Scientist: The target is the HTH arsR-type domain-containing protein from Exiguobacterium, and the binder is an 80-residue minibinder.
Target sequence: MDSRHTEEQADLLALQKFQHNFENSLKSSIIYLLRDGALTIGELEQRIDQSHGQILEQLQELIEDGLVIQQMSEKVHGLAYYLTAPAEDLVRQFKESIRWSKQHIRY
Starting binder sequence: MKSKAERFAEYMVKHSDDEELREAIRKVLRYAKTDKEARDLLARVYLFYTYGLGLPGFEESLERLKEDMKKFVARKEAAQ

Folding the sequences together gives this model.
Amino acid sequence: MDSRHTEEQADLLALQKFQHNFENSLKSSIIYLLRDGALTIGELEQRIDQSHGQILEQLQELIEDGLVIQQMSEKVHGLAYYLTAPAEDLVRQFKESIRWSKQHIRY
Amino acid sequence: MKSKAERFAEYMVKHSDDEELREAIRKVLRYAKTDKEARDLLARVYLFYTYGLGLPGFEESLERLKEDMKKFVARKEAAQ
Repeated sequence: MDSRHTEEQADLLALQKFQHNFENSLKSSIIYLLRDGALTIGELEQRIDQSHGQILEQLQELIEDGLVIQQMSEKVHGLAYYLTAPAEDLVRQFKESIRWSKQHIRY
Repeated sequence: MKSKAERFAEYMVKHSDDEELREAIRKVLRYAKTDKEARDLLARVYLFYTYGLGLPGFEESLERLKEDMKKFVARKEAAQ
């Protein structure tokens, strides 16, 4: 059973409740998914229910904003995406928001 | 060319109702061209307001960010 994927999807939904618009919701999901290390766009597509083009567009904006770095990775034979230091600081806040949301949904 | 974080910082200095925040940002801005830690602090301000506003704990995190900015400025001023 893949309880990590189920829990991760619930985490993403909880985080999305606090975002003001779709683009910030998608960007926040991408930032959160990158919390444990680099992912390719294919890996992001497996974990976010959005099109390749929508995810790529938001990744490019995150790179322009200094939140994400795109690098060629020989390990995955392609482009991988990493968080920058300022973005890692934001992940802590996202985790707190997820924790708060889970506590307020009927425990 | 100024980053989005630098432009946002200048906007906040002019428009924020939080006098403590304005002063902290103004002082960090003095070092933005020469100090990566200053640029990272300004990036944190921009990112918190862009993605963190409205999240639980935003105000507590903002107070911590203000403290980090003040500590940075104090270190730079002590080195002069």
Everything said here about structure or outcome is a model's prediction, and none of it has been measured. The first mutant changes helix 3 of the binder, with L to R at position 47. Is that replacement likely to be harmful to binding?

Colleague: Yes, it is predicted to be harmful, by a plain margin, so the starting design stays the incumbent. Neither version has a reliably modelled placement on the target, so there are no contacts to compare. What can be said is that R swaps a nonpolar side chain for a long, positively charged one, and that charge may suit this position poorly.

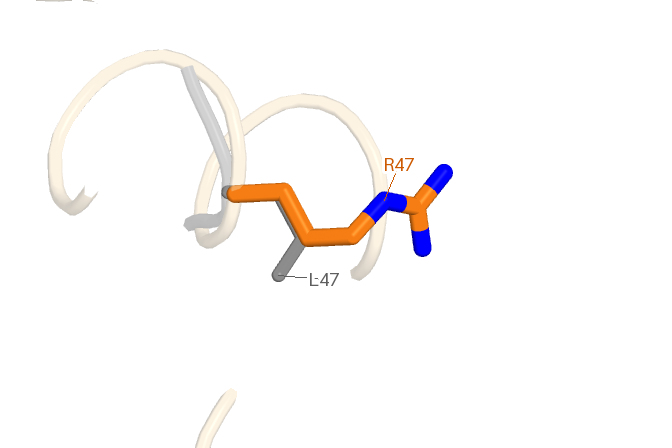
L to R at position 47, with the old side chain gray, the new one orange and the old binder laid onto the new pose; target residues would be blue, but none is close enough to be drawn. Only one of the repeated predictions is pictured each time, with dashes for its possible hydrogen bonds; the description keeps to bonds found in a majority of the models.

Scientist: The next mutant carries four replacements at once: K to G at position 4 in helix 1, D to E at position 40 and T to G at position 50 in helix 3, and L to M at position 55 in the loop that follows. How would you classify the effect on binding: increased, decreased or unchanged?

Colleague: Decreased, according to the prediction, and plainly so. The incumbent is still the starting design. Again there is no dependable pose on either side of the comparison. G at position 4 removes a positive charge, and G at position 50 removes a side chain and tends to loosen a helix, but the four came together and none can be singled out.

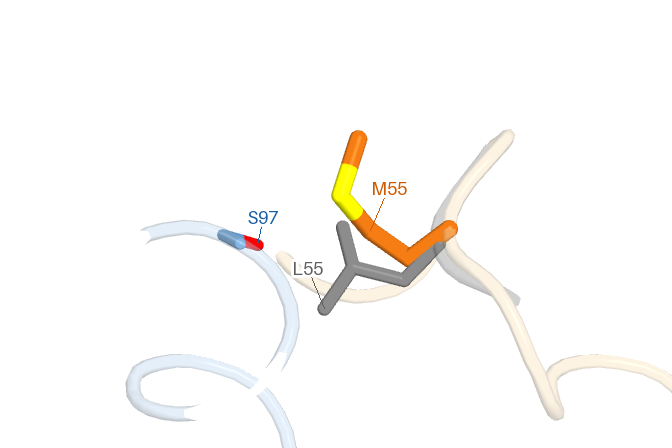
L to M at position 55, with the old binder laid onto the new pose and the target's S97 drawn.

Scientist: Now position 55 on its own, with L to V in that same loop. How does this mutant bind compared with the incumbent?

Colleague: It is predicted to bind more weakly, a plain loss, so L55 stays. V is as nonpolar as L, so polarity can't be the reason. V is smaller, and the lost bulk may matter, but without a trustworthy pose for either version the contacts don't settle it.

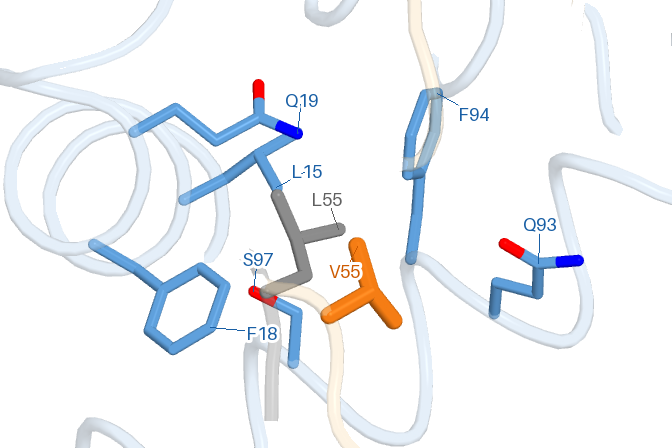
L to V at position 55, with the target's L15, F18, Q19, Q93, F94 and S97 drawn.

Scientist: Back to helix 1, with K to Y at position 4. Does it make the binder–target association less stable?

Colleague: Yes, the association is predicted to become plainly less stable, and K4 is kept. Y is large and aromatic but lacks K's positive charge. Losing that charge may be what hurts, though no confident contact exists yet to show what K4 does.

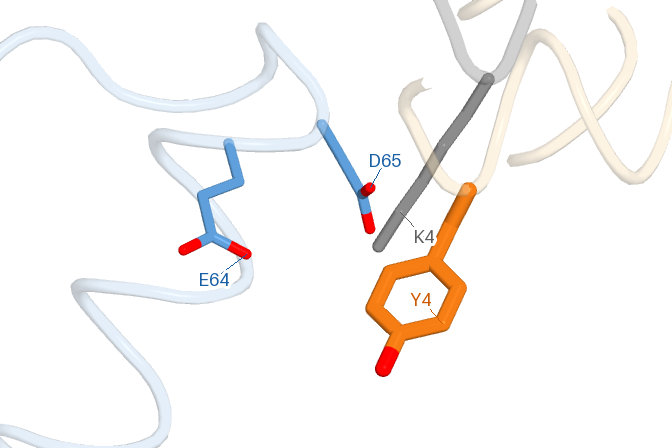
K to Y at position 4, with the target's E64 and D65 drawn.

Scientist: Position 47 again, this time L to A. Does binding to the target drop?

Colleague: No, it is predicted to climb, by a plain margin, and A47 is carried forward in a new incumbent. The model now places the binder with some confidence, and A47 rests against the target's L67. A small nonpolar side chain probably suits that neighbor. Since the starting design had no clear pose, the contacts can't show what L47 was doing wrong.

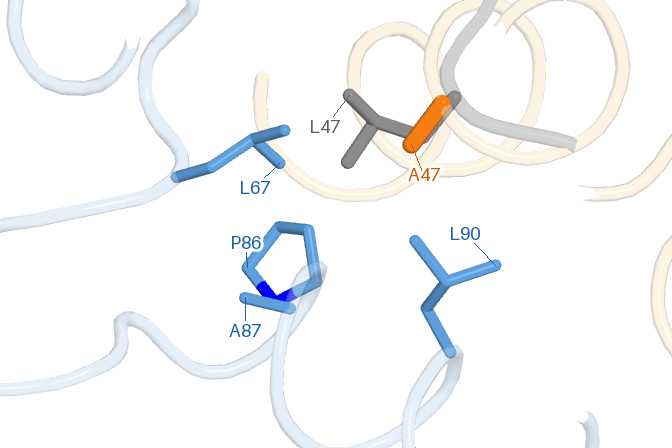
L to A at position 47, with the target's L67, P86, A87 and L90 drawn.

Scientist: Take that new residue one step further, with A to S at position 47. S is nearly as small. Does the replacement damage binding?

Colleague: It does; binding is predicted to suffer badly, and A47 remains in the incumbent. The contact with the target's L67 can no longer be read, because the whole placement becomes uncertain. S adds a polar group where A offered only a nonpolar surface, which is a likely reason, although the size of the fall is more than one small contact would suggest.

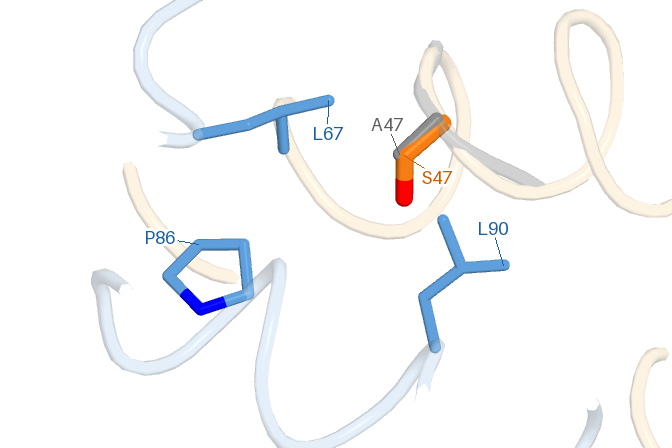
A to S at position 47, with the target's L67, P86 and L90 drawn.

Scientist: Still in helix 3, R to N at position 44. Is it likely to be harmful?

Colleague: Yes, likely harmful in the prediction, by a plain margin, so R44 stays. In the incumbent, R44 lies against the target's P86 and forms a salt bridge with its D89. N is shorter and carries no charge, so it can't replace that salt bridge, which probably accounts for at least part of the loss. The mutant's own pose is too uncertain to show new contacts.

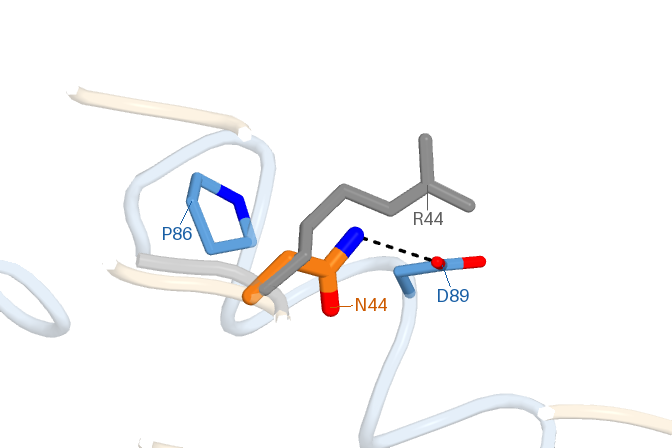
R to N at position 44, with the target's P86 and D89 drawn.

Scientist: Y to H at position 51, near the end of helix 3. Increased, decreased or unchanged?

Colleague: Decreased, and the predicted drop is large. Y51 is retained. It is one of the busiest residues in the incumbent: its side chain packs among the target's N24, K27, L67, L90 and F94 and hydrogen-bonds to D65, while its backbone hydrogen-bonds to Q19. H is smaller and more polar, so it probably fills that mostly nonpolar setting less well. With H in place, no reliable pose is left.

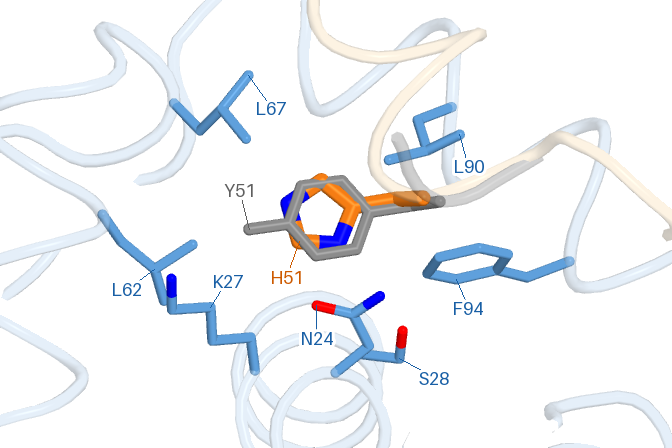
Y to H at position 51, with the target's N24, K27, S28, L62, L67, L90 and F94 drawn.

Scientist: F to V at position 48, also in helix 3. How does the mutant compare with the incumbent?

Colleague: It is predicted to bind more weakly, a plain loss, and F48 is kept. F48 packs against the target's D89 and L90. V is nonpolar too but much smaller, so it probably covers less of that surface. The mutant's placement is again unclear.

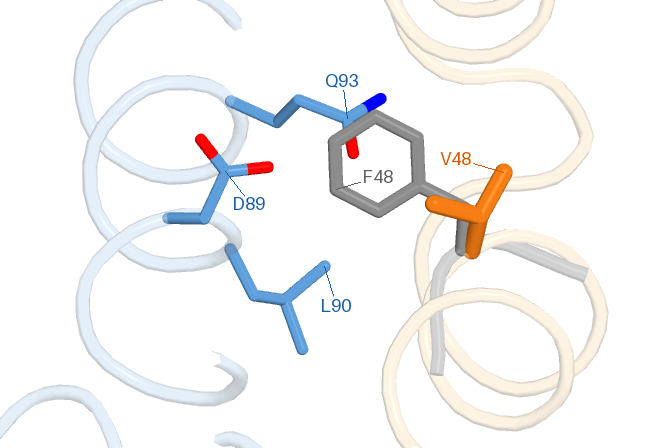
F to V at position 48, with the target's D89, L90 and Q93 drawn.

Scientist: Moving to helix 4, S to F at position 61. Does the association become less stable?

Colleague: No, it is predicted to become more stable, by a plain margin, and F61 joins the incumbent. S61 made only slight contact with the target's Q93, whereas F61 lies across R92, Q93 and E96. The larger aromatic side chain probably gains by covering more of the target. Elsewhere, the backbone of T50 picks up a hydrogen bond to the target's N24.

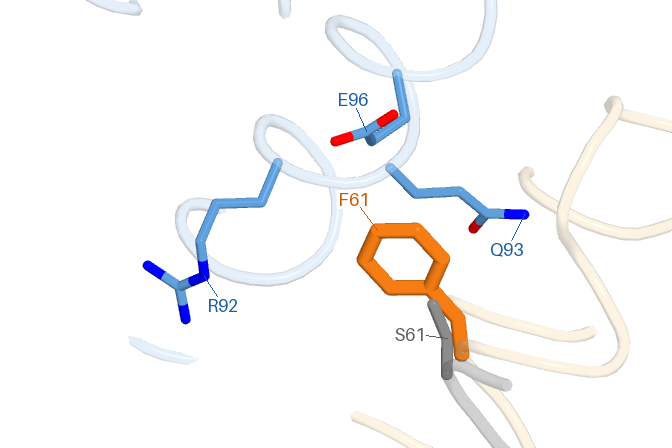
S to F at position 61, with the target's R92, Q93 and E96 drawn.

Scientist: And if that same position goes from F to D? Does binding drop?

Colleague: Yes, it is predicted to drop a long way, so F61 stays. D is small and negatively charged, so it gives up the broad surface that F61 laid over R92, Q93 and E96. That loss is the likeliest reason, though the mutant has no dependable pose in which to check it.

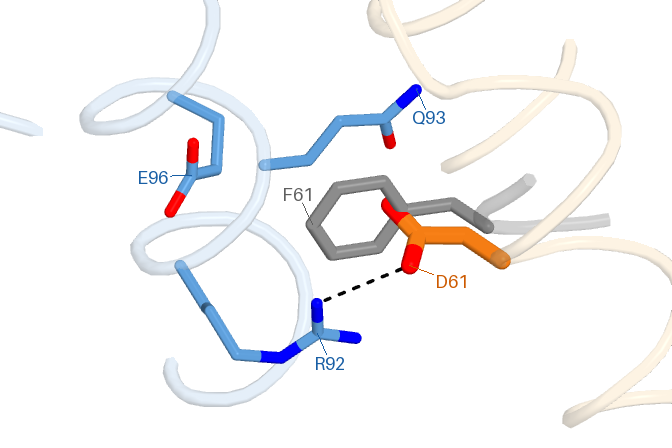
F to D at position 61, with the target's R92, Q93 and E96 drawn.

Scientist: T to K at position 50 in helix 3. Does this one damage binding?

Colleague: It does; the predicted loss is large, and T50 stays in the incumbent. The contacts don't explain it well. T50's recorded tie to the target is a hydrogen bond from its backbone to N24, and K has a backbone too. K is longer and positively charged, but with no clear pose for the mutant, where that charge would go is unknown.

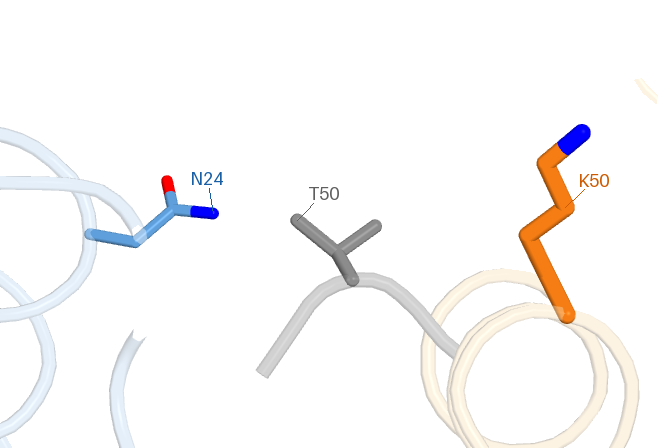
T to K at position 50, with the mutant laid onto the earlier design's pose and the target's N24 drawn.

Scientist: Another set of four: D to V at position 40 and A to L at position 43 in helix 3, P to M at position 56 in the loop, and F to T at position 61 in helix 4. Is the combination likely to be harmful?

Colleague: Yes, harmful by a wide margin in the prediction, and none of the four is carried forward. In the incumbent, D40 and A43 both touch the target's P86, P56 packs against F18, S97 and W100, and F61 covers R92, Q93 and E96. All of these become unreadable. T at position 61 is smaller and more polar than F, which probably contributes, but the set can't be divided into separate effects.

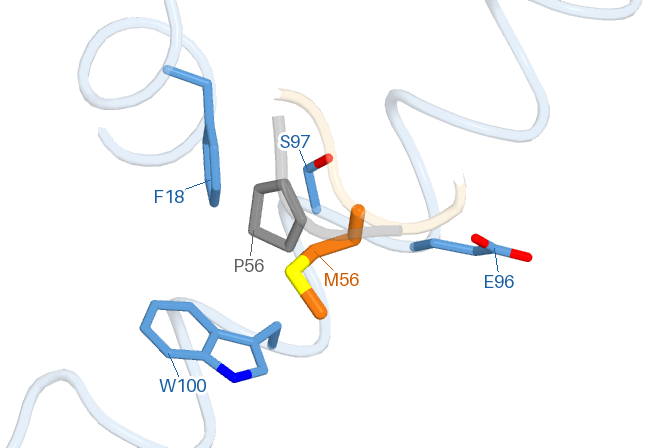
P to M at position 56, with the target's F18, E96, S97 and W100 drawn.

Scientist: Position 43 alone, then, with A to I. Increased, decreased or unchanged?

Colleague: Increased, and the predicted gain is large. I43 is carried forward. A43 touched only the target's P86, while I43 packs against both P86 and G66. The bigger nonpolar side chain probably fills more of the space beside the target there.

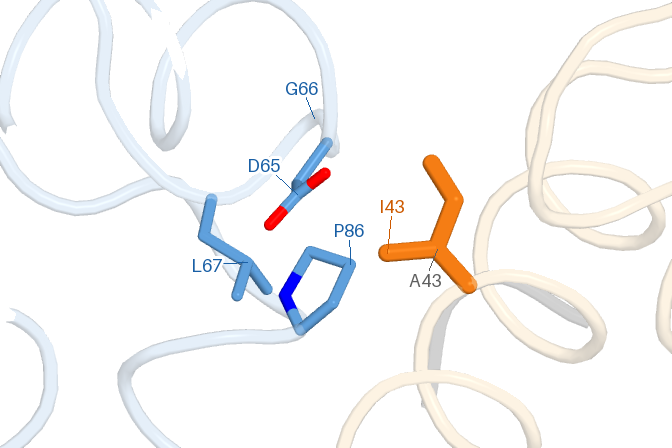
A to I at position 43, with the target's D65, G66, L67 and P86 drawn.

Scientist: Four more together: K to R at position 27 in helix 2, and in helix 3 Y to L at position 46, F to L at position 48 and T to K at position 50. T to K has already been tried alone. How does this mutant bind?

Colleague: More tightly than the incumbent, by a plain margin in the prediction, and all four are carried forward. K50 now forms a salt bridge with the target's D65, although it also sits near the target's K27, a like charge. L46 still packs on D65 but loses Y46's hydrogen bond to it. L48 gives up F48's packing on D89 and L90 and only grazes Q93. The binder's own residue 27 has no steady contact before or after.

Other residues shift too. K4 gains a salt bridge with the target's E64, I43 reaches L67, Y51 reaches I31, and L55 loses L15. The new charge pairing may help, but the credit belongs to the set. T to K failed before I43 and these partners were present, so its effect seems to depend on its surroundings.

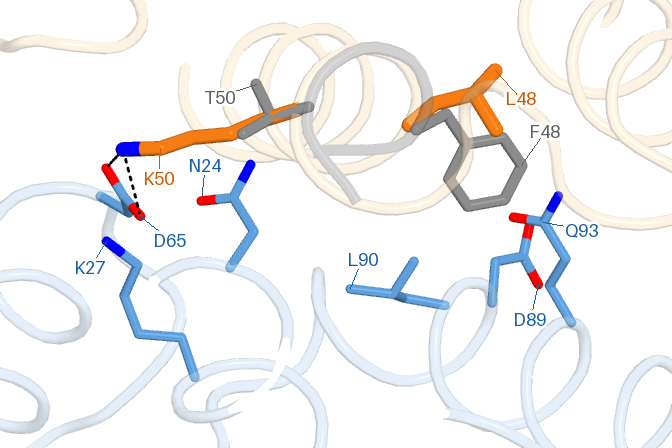
T to K at position 50 and F to L at position 48, with the target's N24, K27, D65, D89, L90 and Q93 drawn.

Scientist: R to T at position 64 in helix 4. Is the association less stable?

Colleague: No, stability is predicted to be about the same. With no gain to justify a change, R64 stays. It forms a salt bridge with the target's D89, and T64 makes no steady contact at all. R44 also pairs with D89, which may be why losing the second partner costs so little.

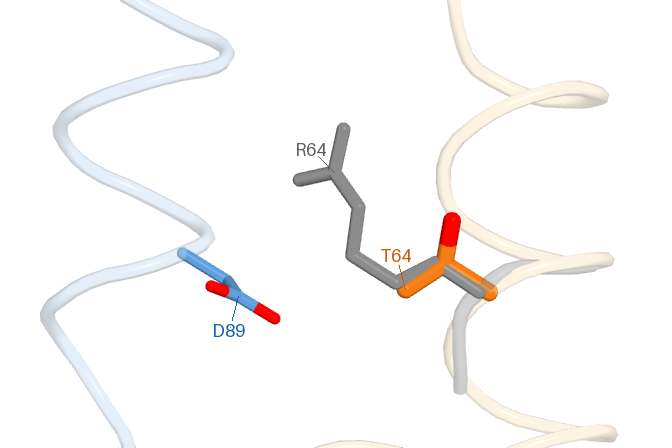
R to T at position 64, with the target's D89 drawn.

Scientist: This mutant combines K to Q at position 4, D to R at position 40, I to R at position 43 and R to E at position 64. Does binding drop?

Colleague: Yes, it is predicted to drop far, and the incumbent is unchanged. K4 pairs with the target's acidic E64 and D65, and Q has no charge to do so. I43 packs on G66, L67 and P86, where R would bring charge into a nonpolar contact. D40 touches P86, and E64 on the binder would face the target's D89 with a like charge. Any of these could hurt, but they can't be separated, and the pose is lost.

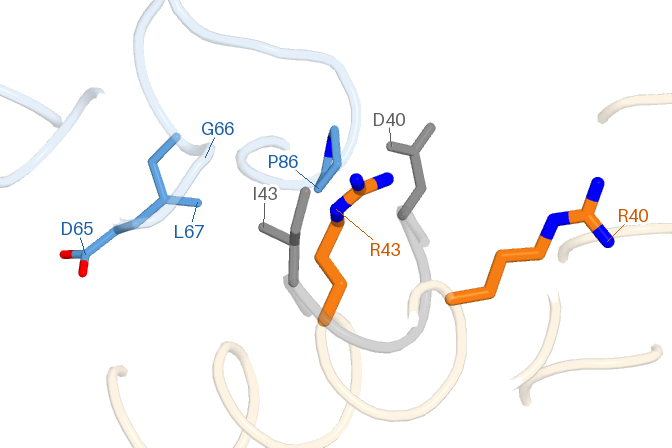
I to R at position 43 and D to R at position 40, with the mutant laid onto the earlier design's pose and the target's D65, G66, L67 and P86 drawn.

Scientist: Another four: R to I at position 44 and Y to K at position 51 in helix 3, with F to T at position 58 and F to Y at position 61 in helix 4. Does this damage binding?

Colleague: It does, and the predicted loss is large, so all four originals stay. R44 loses the charge that pairs with the target's D89. Y51 loses the aromatic ring that sits among N24, K27, I31, L62, L67, L90 and F94, and K would put a positive charge near the target's K27. F58 only grazes Q93, and Y61 keeps a ring much like F61's. The first two look like the costlier changes, but that is an inference from a combined result.

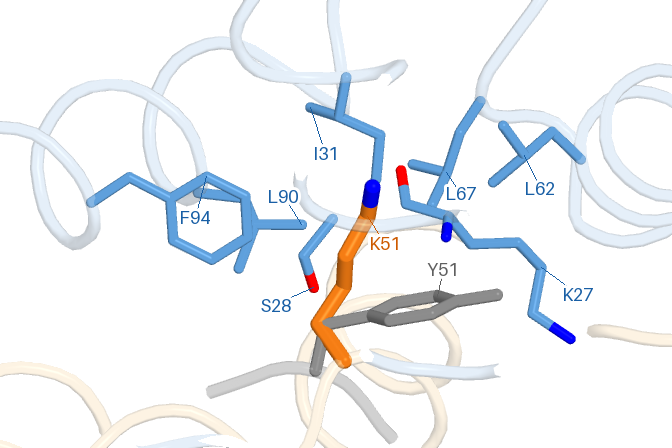
Y to K at position 51, with the mutant laid onto the earlier design's pose and the target's K27, S28, I31, L62, L67, L90 and F94 drawn.

Scientist: L to Q at position 53, in the loop after helix 3. Is it likely to be harmful?

Colleague: No, likely neutral in the prediction, and L53 is kept. L53 barely reaches the target's H20, and Q53 has no steady contact. With so little at stake there, a change in polarity probably has little to act on.

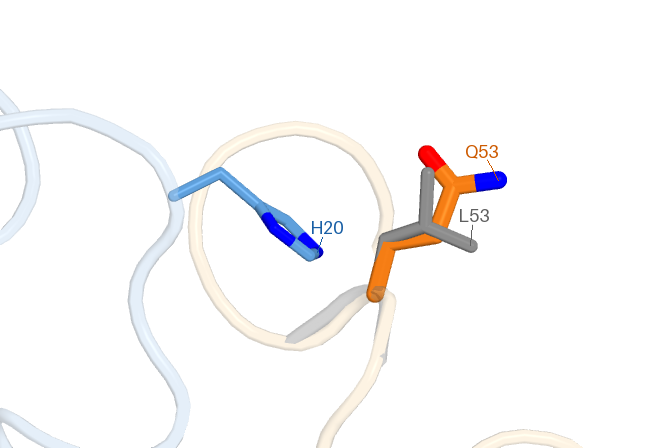
L to Q at position 53, with the target's H20 drawn.

Scientist: Which design is the best overall, then?

Colleague: The one that took on R27, L46, L48 and K50 together, on top of A47, F61 and I43. It is predicted to bind far better than the starting design, and its modelled interface is confident.
Final binder sequence: MKSKAERFAEYMVKHSDDEELREAIRRVLRYAKTDKEARDLLIRVLALYKYGLGLPGFEEFLERLKEDMKKFVARKEAAQ

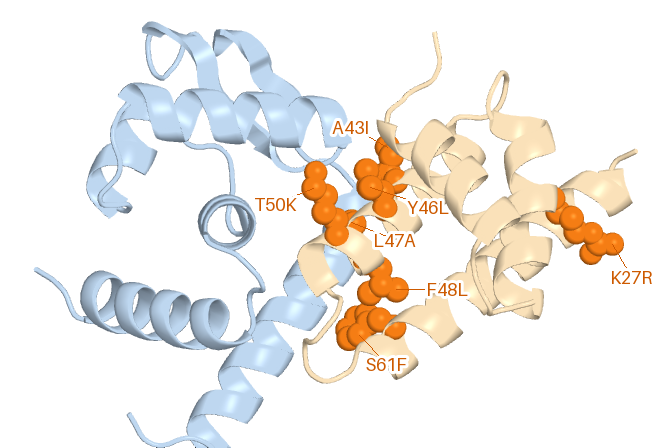
The whole final complex, with the target pale blue, the binder pale orange and the side chains that differ from the start shown as orange spheres.

Scientist: What does this target want from a binder?

Colleague: The predictions favor a helix 3 that presents nonpolar side chains in the middle and charged ones where the target offers the opposite charge. Position 51 wants the large aromatic Y, set among the target's K27, L67, L90 and F94; H alone costs a lot. Position 43 favors I over A, against G66, L67 and P86. Position 47 wants something small and nonpolar beside L67: A does better than L, while R and S both lose.

For charge, R44 opposite the target's D89 is worth keeping, since N there is predicted to weaken binding. K4 and K50 both face the acidic pair of E64 and D65 or part of it. Y at position 4 loses, but K at position 50 helps only as part of a set, and it hurt badly when tried earlier by itself.

On helix 4, position 61 favors a broad aromatic side chain over R92, Q93 and E96; F beats S, and D is much worse. In the loop, L55 packs on F18, Q93 and F94 and is preferred to V. P56 rests on F18, S97 and W100, but its replacement was tried only in a group, so its own value is unproven.

Some positions are forgiving: R64 to T and L53 to Q change little. Position 48 is less clear, as V loses alone while L is accepted within a set. The main things to avoid are polar or charged residues at position 47, small or acidic ones at position 61, and any swap that strips the charge from R44 or the ring from Y51.